# Binding a loop-rich site on a RidA family protein

A surface made mostly of loops poses an awkward chemical problem. Its exposed backbone and polar side chains are already satisfied by water, so a binder must replace the hydrogen bonds it displaces while also fitting against nonpolar rings and accommodating nearby charges. Here the target is a RidA family protein, and the binder is a helical miniprotein of 82 residues.

Target sequence: MARRLGEPDHISAQGVELYTPPWCYHPTGTWSMMSKRGNTLYISGLRGIHPETSELVAIESNGRHDGPLRESPAYPRVLKAFQNMQMIIEAAGATLSDCLRLVVYTTDMAQYRPLVNEAQREIWGDVPFPPRSIVEVARLNQDDIVEVESTFAVPA

Starting binder sequence: NRKPTLADLKEDVKSIFRSLENRLKSIKRHGDEETYQKAKKSIDEAREYAKTHTPEETLKKINEVAAELHKYLMEIVEKAEQ

Predicted complex (target, then binder):
Amino acid sequence: MARRLGEPDHISAQGVELYTPPWCYHPTGTWSMMSKRGNTLYISGLRGIHPETSELVAIESNGRHDGPLRESPAYPRVLKAFQNMQMIIEAAGATLSDCLRLVVYTTDMAQYRPLVNEAQREIWGDVPFPPRSIVEVARLNQDDIVEVESTFAVPA
Amino acid sequence: NRKPTLADLKEDVKSIFRSLENRLKSIKRHGDEETYQKAKKSIDEAREYAKTHTPEETLKKINEVAAELHKYLMEIVEKAEQ
Repeated sequence: MARRLGEPDHISAQGVELYTPPWCYHPTGTWSMMSKRGNTLYISGLRGIHPETSELVAIESNGRHDGPLRESPAYPRVLKAFQNMQMIIEAAGATLSDCLRLVVYTTDMAQYRPLVNEAQREIWGDVPFPPRSIVEVARLNQDDIVEVESTFAVPA
Repeated sequence: NRKPTLADLKEDVKSIFRSLENRLKSIKRHGDEETYQKAKKSIDEAREYAKTHTPEETLKKINEVAAELHKYLMEIVEKAEQ
């Protein structure tokens, strides 16, 4: 299936296009899913949210996970944040190698940074990783654990 | 692993209703009047439901409404590709 960005919701005098395509999860606040100017796409911070229901991917454990990273109860939610990004860039005509910048916010660096790293390995595979900052923050909306902000080069 | 408090659940309810309103705007922009009215009715019914149910029960209801509206939006996308 070939999703597309479609027509922008708004275009500013300086050529900034704003998009919230129907197939994305929709904003819960005062933001658009993405903006584009020329060949650069700026994507809002994405979380592990099911687009169809707006529900956070469930985390089915009350404790720390001592096993393989991809088997962590939190891993599906972390992975989903990147999968939501992947869906957007594909619709925009970009590939993972077109990532200009990645910023990741987490509420627990020790617990969740390894999951972020593993999710990036799964998503990027053999593609070289983009420049990244990862930062620990006091709290994310809905007491979420990871948020992924990204910027991509895209066709005009 | 912080469990949600009642206040957290109430904030989640507000956030999801805002997202439903944004879905409704997308349906109005891209779809037909009949679909818009169905979506609006579902949201209005969920608002009435929220008046007599817990935030936890309301979240389940509004996540179901989100799925309904997502279905409408995907049908709109599918038609536009024809």

All structures and outcomes here are computed predictions, and none has been tested by experiment. Each design is made from the running best and compared with it, beginning with the starting sequence.

## Helix 1 and the N-terminal loop

Q: Binder S19, on helix 1, hydrogen bonds to target S54 and to the backbone of target H26. What does S19A do?

A: Predicted affinity falls, and S19 stays. The variant has no reliably modelled position on the target. Alanine is essentially serine without its hydroxyl, so the loss of that group's hydrogen bonds is the likely cause.

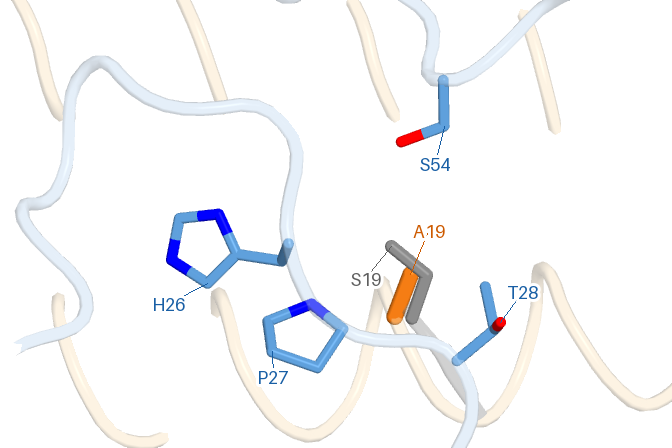
S19A, with the old side chain in gray, the new one in orange, and target H26, P27, T28 and S54 in blue. Throughout, dashed lines are the polar contacts of just the one model drawn; the text counts only contacts that most of the models share.

Q: Binder D12, earlier on helix 1, only grazes target Q142. How does D12N fare?

A: Predicted affinity falls sharply, and the substitution is dropped. The complex becomes uncertain. Asparagine keeps the size and removes the charge, but so faint a contact does not explain so large an effect.

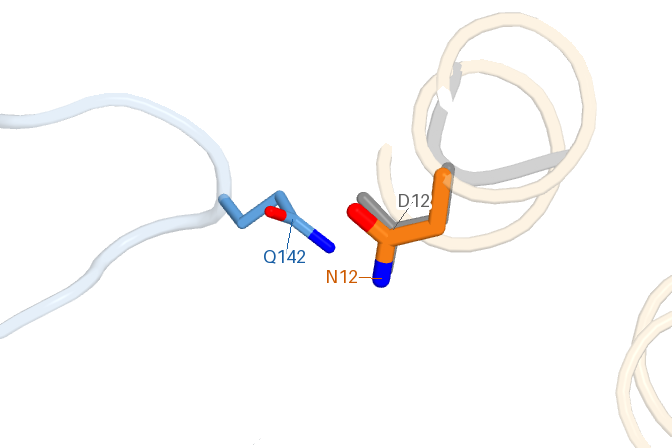
D12N near target Q142, overlaid on the earlier pose.

Q: Binder R2, in the N-terminal loop, forms a salt bridge with target D143 and lies near the like charge of target R139. What follows from R2K?

A: There is a large fall in predicted affinity, so R2 remains. No dependable binding arrangement emerges. Since lysine is also positive, arginine's reach or its broad hydrogen-bonding tip may matter in this background.

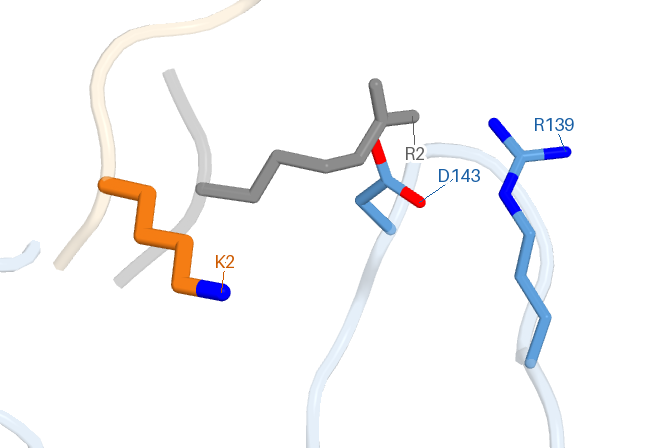
R2K with target R139 and D143, overlaid on the earlier pose.

Q: On helix 1, binder R23 rests against target H26 and hydrogen bonds to target S54 and the target P51 backbone. Binder S26 brushes target T20 and H26. What happens with R23Q/S26L?

A: Predicted affinity falls steeply, and neither substitution is kept. The binder cannot be placed with confidence. Glutamine may be too short to span arginine's partners, or leucine may crowd the target; the pair does not separate these possibilities.

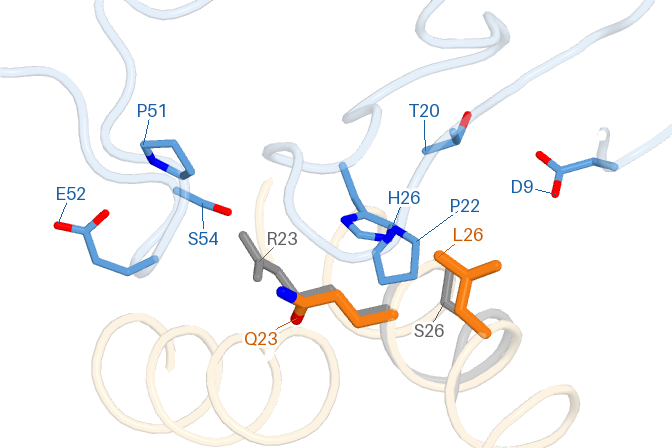
R23Q/S26L on the earlier pose, with target residues including T20, H26, P51 and S54.

Q: Binder S15, on helix 1, sits against target T28. What is the effect of S15Q?

A: Predicted affinity rises, and this design becomes the running best. Q15 retains the contact with target T28 and adds a hydrogen bond to target N141. The longer side chain probably helps by carrying an amide to a second target loop.

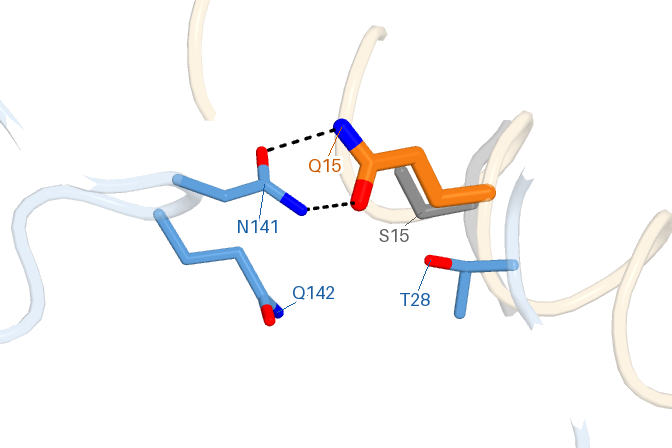
S15Q with target T28, N141 and Q142.

Q: Binder Q15 now links target T28 and N141. How does Q15H compare?

A: Predicted affinity falls a long way, so Q15 is retained. The new contacts cannot be read reliably. Histidine can also hydrogen bond, but its rigid ring may be unable to present a polar group where glutamine does.

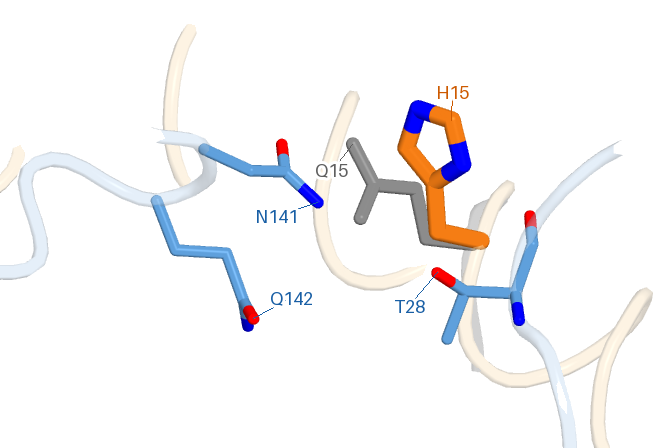
Q15H on the earlier pose, beside target T28, N141 and Q142.

## Helix 3 and the middle of helix 1

Q: On helix 3, binder N63 lies against target E55 and hydrogen bonds to it, while binder M74 contacts target M1 and W23. What does N63H/M74L do?

A: The pair brings a large fall in predicted affinity and is set aside. The binding geometry is uncertain. Branched leucine might fit the target's tryptophan less well than flexible methionine, but neither substitution is tested alone.

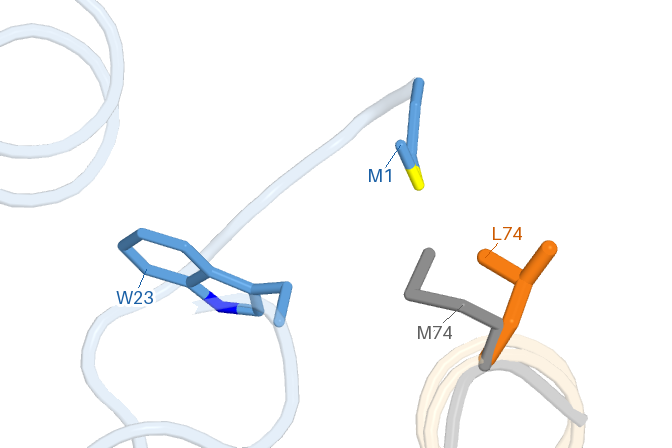
M74L with target M1 and W23, overlaid on the earlier pose.

Q: Binder N22, on helix 1, leans on target H26 and hydrogen bonds to the backbone of target P27. What comes of N22S?

A: Predicted affinity falls markedly, and N22 stays. There is no trustworthy model of the complex. Serine is polar too, but is probably too short to reach that backbone while covering the histidine.

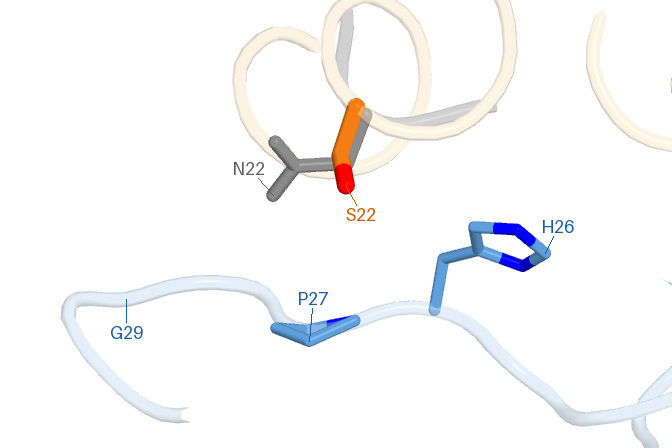
N22S on the earlier pose, with target H26, P27 and G29.

Q: In the running best, binder S19 hydrogen bonds to the backbone of target H26. How does S19K fare?

A: Predicted affinity falls sharply, leaving the running best as it is. The binder's placement is unresolved. A serine this close to the target backbone likely leaves little room for lysine, which, like alanine, lacks the hydroxyl.

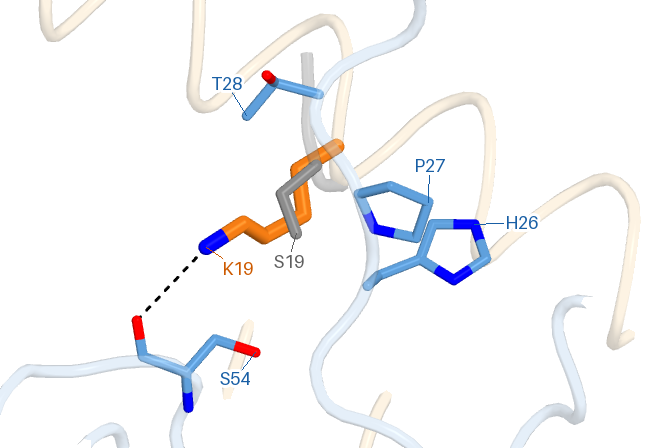
S19K with target H26, P27, T28 and S54.

Q: Binder I16, on helix 1, makes only glancing contact with target S54. What happens with I16L?

A: Predicted affinity rises, and L16 joins Q15 in the running best. Leucine lightly touches target T28, S54 and Q142. Elsewhere, binder N63 gains a hydrogen bond to the target T53 backbone, and binder M74 loses contact with target M1. Leucine generally suits helices better than isoleucine and may subtly reseat the binder, though the contacts give no clear explanation.

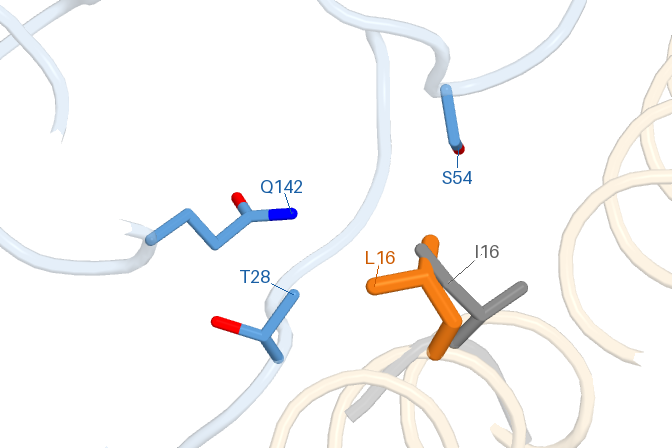
I16L with target T28, S54 and Q142.

Q: Binder R23 still lies against target H26 and bonds to target S54 and the target P51 backbone. What does R23H do?

A: A steep fall in predicted affinity keeps R23 in place. H23 preserves the packing against target H26 but makes neither hydrogen bond. Binder N63 also loses its bond to the target T53 backbone, while binder N1 gains one to the target D143 backbone. Packing alone appears insufficient at position 23.

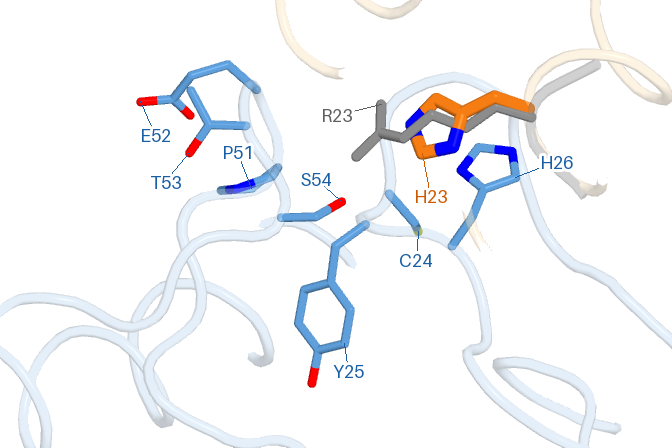
R23H with target residues including H26, P51 and S54.

Q: Binder H70, on helix 3, nestles against target W23 and E52, and binder R23 spans target H26, P51 and S54. How does R23I/H70R compare?

A: Predicted affinity falls heavily, and both substitutions are discarded. No convincing complex is modelled. Isoleucine cannot make arginine's side-chain hydrogen bonds, which is a plausible cost, but losing the ring at position 70 may also contribute.

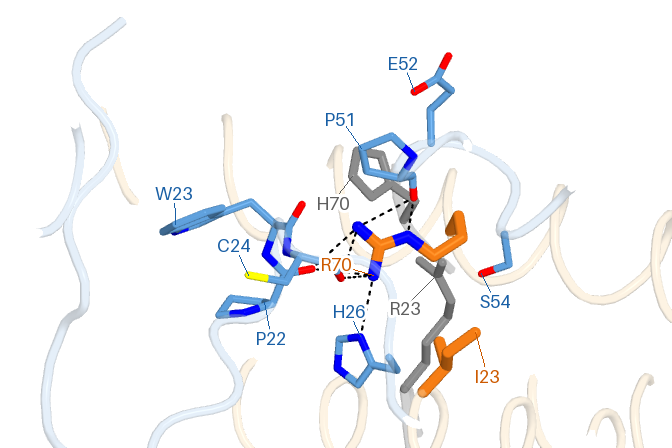
R23I/H70R with target residues including W23, H26, P51, E52 and S54.

## Around the target's charged side chains

Q: Binder D8, on helix 1, forms a salt bridge with target R139 but sits near the negative target D143. Binder N63 contacts target E55 and hydrogen bonds to the target T53 backbone. What follows from D8R/N63H?

A: Predicted affinity rises, and both substitutions enter the running best. R8 forms a salt bridge with target D143 and lies against target R139 despite their like charges. H63 makes the same contacts as the asparagine. The switched charge pairing may explain the gain, but the credit cannot be assigned to either substitution. Histidine at 63, earlier paired with M74L, is evidently acceptable in this setting.

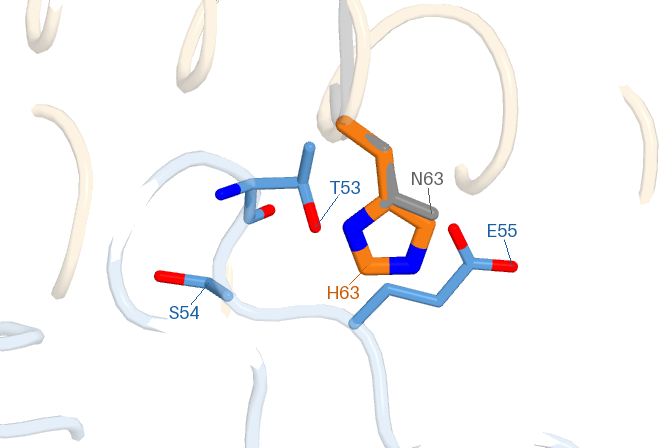
N63H with target T53, S54 and E55.

Q: Binder D12 still just brushes target Q142. What is the effect of D12G?

A: Predicted affinity is about unchanged, and the running best keeps D12. Glycine makes no consistent target contact, suggesting that the aspartate is dispensable here. D12N was tried in a different background, before D8R among other substitutions, but the contacts do not account for the contrast.

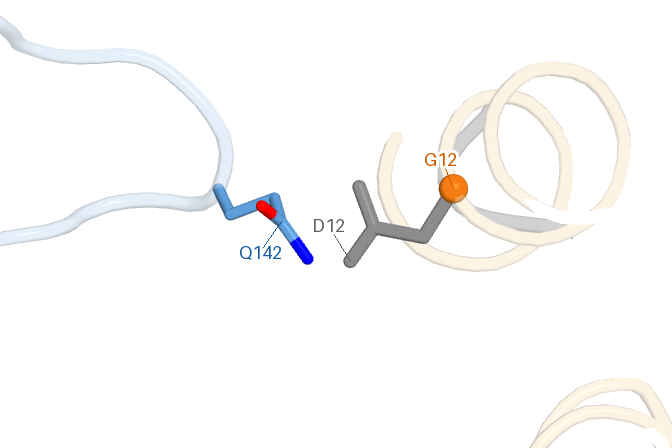
D12G near target Q142.

Q: Binder H63 rests on target E55 and hydrogen bonds to the target T53 backbone. What does H63F do?

A: Predicted affinity falls greatly, so H63 stays. The variant cannot be positioned reliably. Phenylalanine offers a ring without polar atoms, so the hydrogen bonding shared by histidine and asparagine is probably what it lacks.

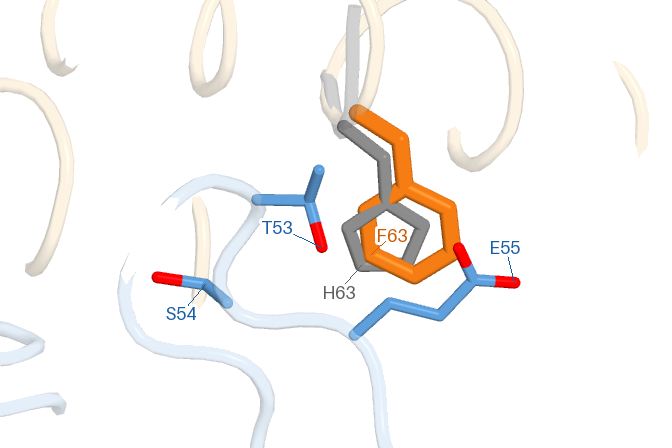
H63F on the earlier pose, with target T53, S54 and E55.

## The center of the site and the end of helix 3

Q: Binder R23 continues to touch target H26 and bond to target S54 and the target P51 backbone. How does R23Y fare?

A: Predicted affinity falls, and R23 is retained. Tyrosine keeps the contact with target H26 and the bond to target S54, but loses the bond to target P51. Binder A67 trades its backbone bond with target E52 for packing against target T53, binder H70 bonds to the target P51 backbone, and binder M74 regains target M1. Preserving part of arginine's polar network may be why tyrosine costs less than histidine did.

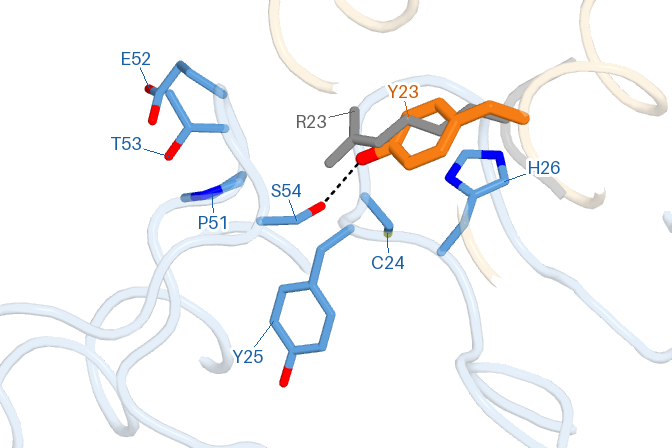
R23Y with target residues including H26, P51, E52 and S54.

Q: Binder S19 hydrogen bonds to the target H26 backbone and now also sits against target T28. What happens with S19I?

A: Predicted affinity falls far below that of the running best, which keeps S19. No reliable complex emerges. Isoleucine removes the hydroxyl and adds branched bulk; together with alanine and lysine, it suggests that both hydrogen bonding and small size matter here.

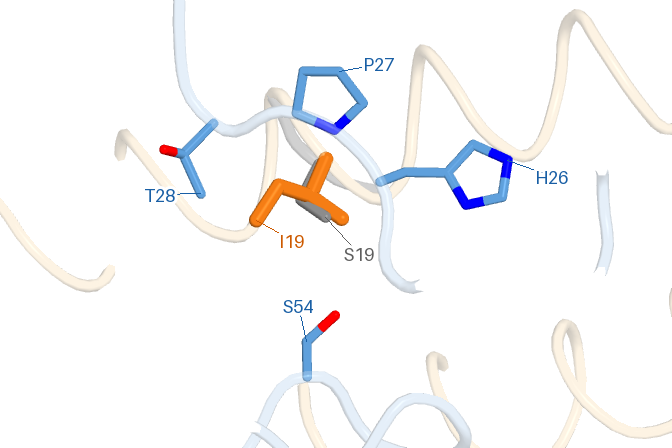
S19I on the earlier pose, with target H26, P27, T28 and S54.

Q: Binder E81, at the end of helix 3, skims target M1 and A2. What comes of E81D?

A: Predicted affinity holds roughly steady, and E81 stays. Aspartate has the same charge and makes the same faint contacts, so length seems to matter little at this edge.

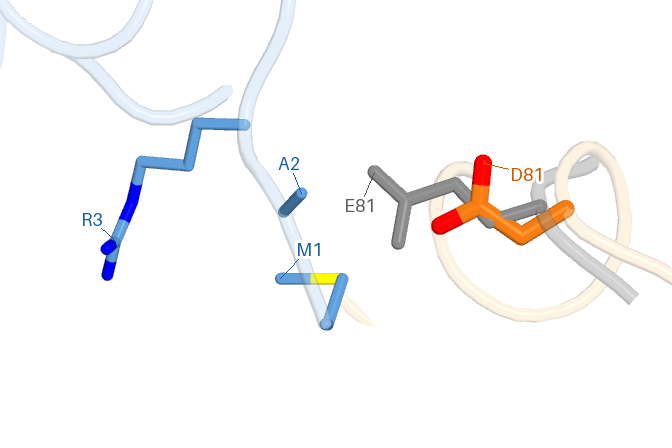
E81D with target M1, A2 and R3.

Q: Binder L73, on helix 3, lies against target P22, while binder D12 grazes target Q142. What does D12A/L73D do?

A: Predicted affinity falls sharply, and the pair is not carried forward. The bound arrangement is uncertain. Because glycine is tolerated at position 12, the likelier cause is placing a charge against the target's nonpolar proline, although a contribution from D12A cannot be excluded.

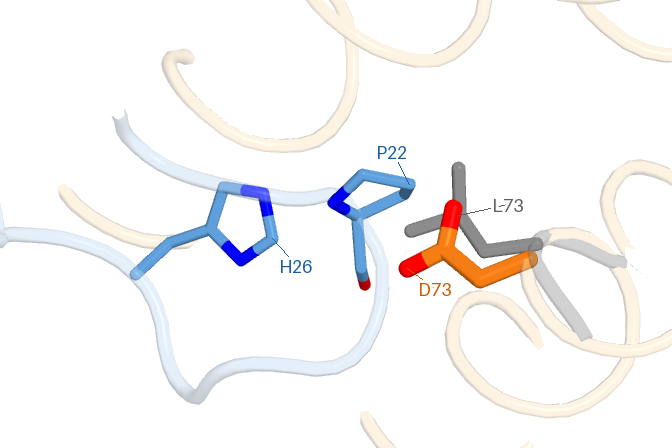
L73D on the earlier pose, with target P22 and H26.

## The whole interface

The best design overall is D8R/S15Q/I16L/N63H. Its predicted affinity is far above that of the start, and its interface is modelled with confidence.

Final binder sequence: NRKPTLARLKEDVKQLFRSLENRLKSIKRHGDEETYQKAKKSIDEAREYAKTHTPEETLKKIHEVAAELHKYLMEIVEKAEQ

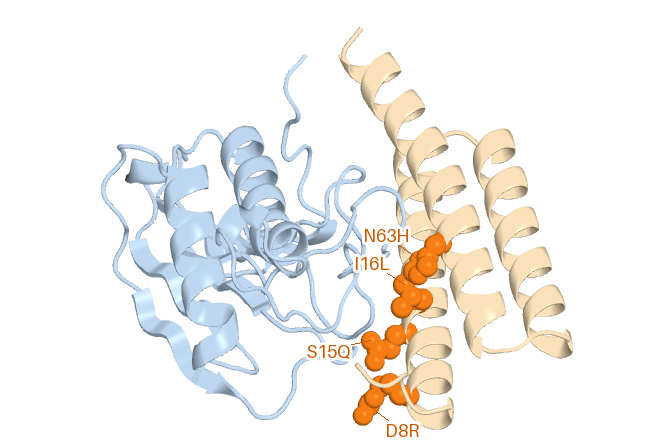
The final complex, with the target in pale blue, the binder in pale orange and side chains that differ from the start as orange spheres.

The predictions favor a helix 1 that matches the target loop from H26 to T28 with polar side chains of the proper length. Binder R18, S19 and N22 hydrogen bond to the backbone of target T28, H26 and P27, respectively. Small serine is preferred at 19, asparagine at 22, glutamine at 15 to reach target N141, and arginine at 23 to link target H26, P51 and S54. Leucine is favored over isoleucine at 16. On the flanks, binder R8 and R29 pair with target D143 and D9, though R8 is tested only alongside H63, and R18 and R29 are never varied.

On helix 3, the predictions favor a hydrogen-bonding side chain at 63, histidine or asparagine, facing target T53 and E55. Small binder residues A66 and A67 sit close to target T53 and E52, while binder H70 and the nonpolar L73, M74 and V77 cover target P22 and W23. The evidence for that patch comes only from modelled contacts and paired substitutions.

For higher predicted affinity, avoid adding bulk or removing the hydroxyl at 19, shortening the side chains at 22 or 23, placing a nonpolar ring at 63, and probably introducing charge at 73. Even similar side chains, such as histidine for glutamine at 15 or lysine for arginine at 2 in the starting design, can be costly in the predictions.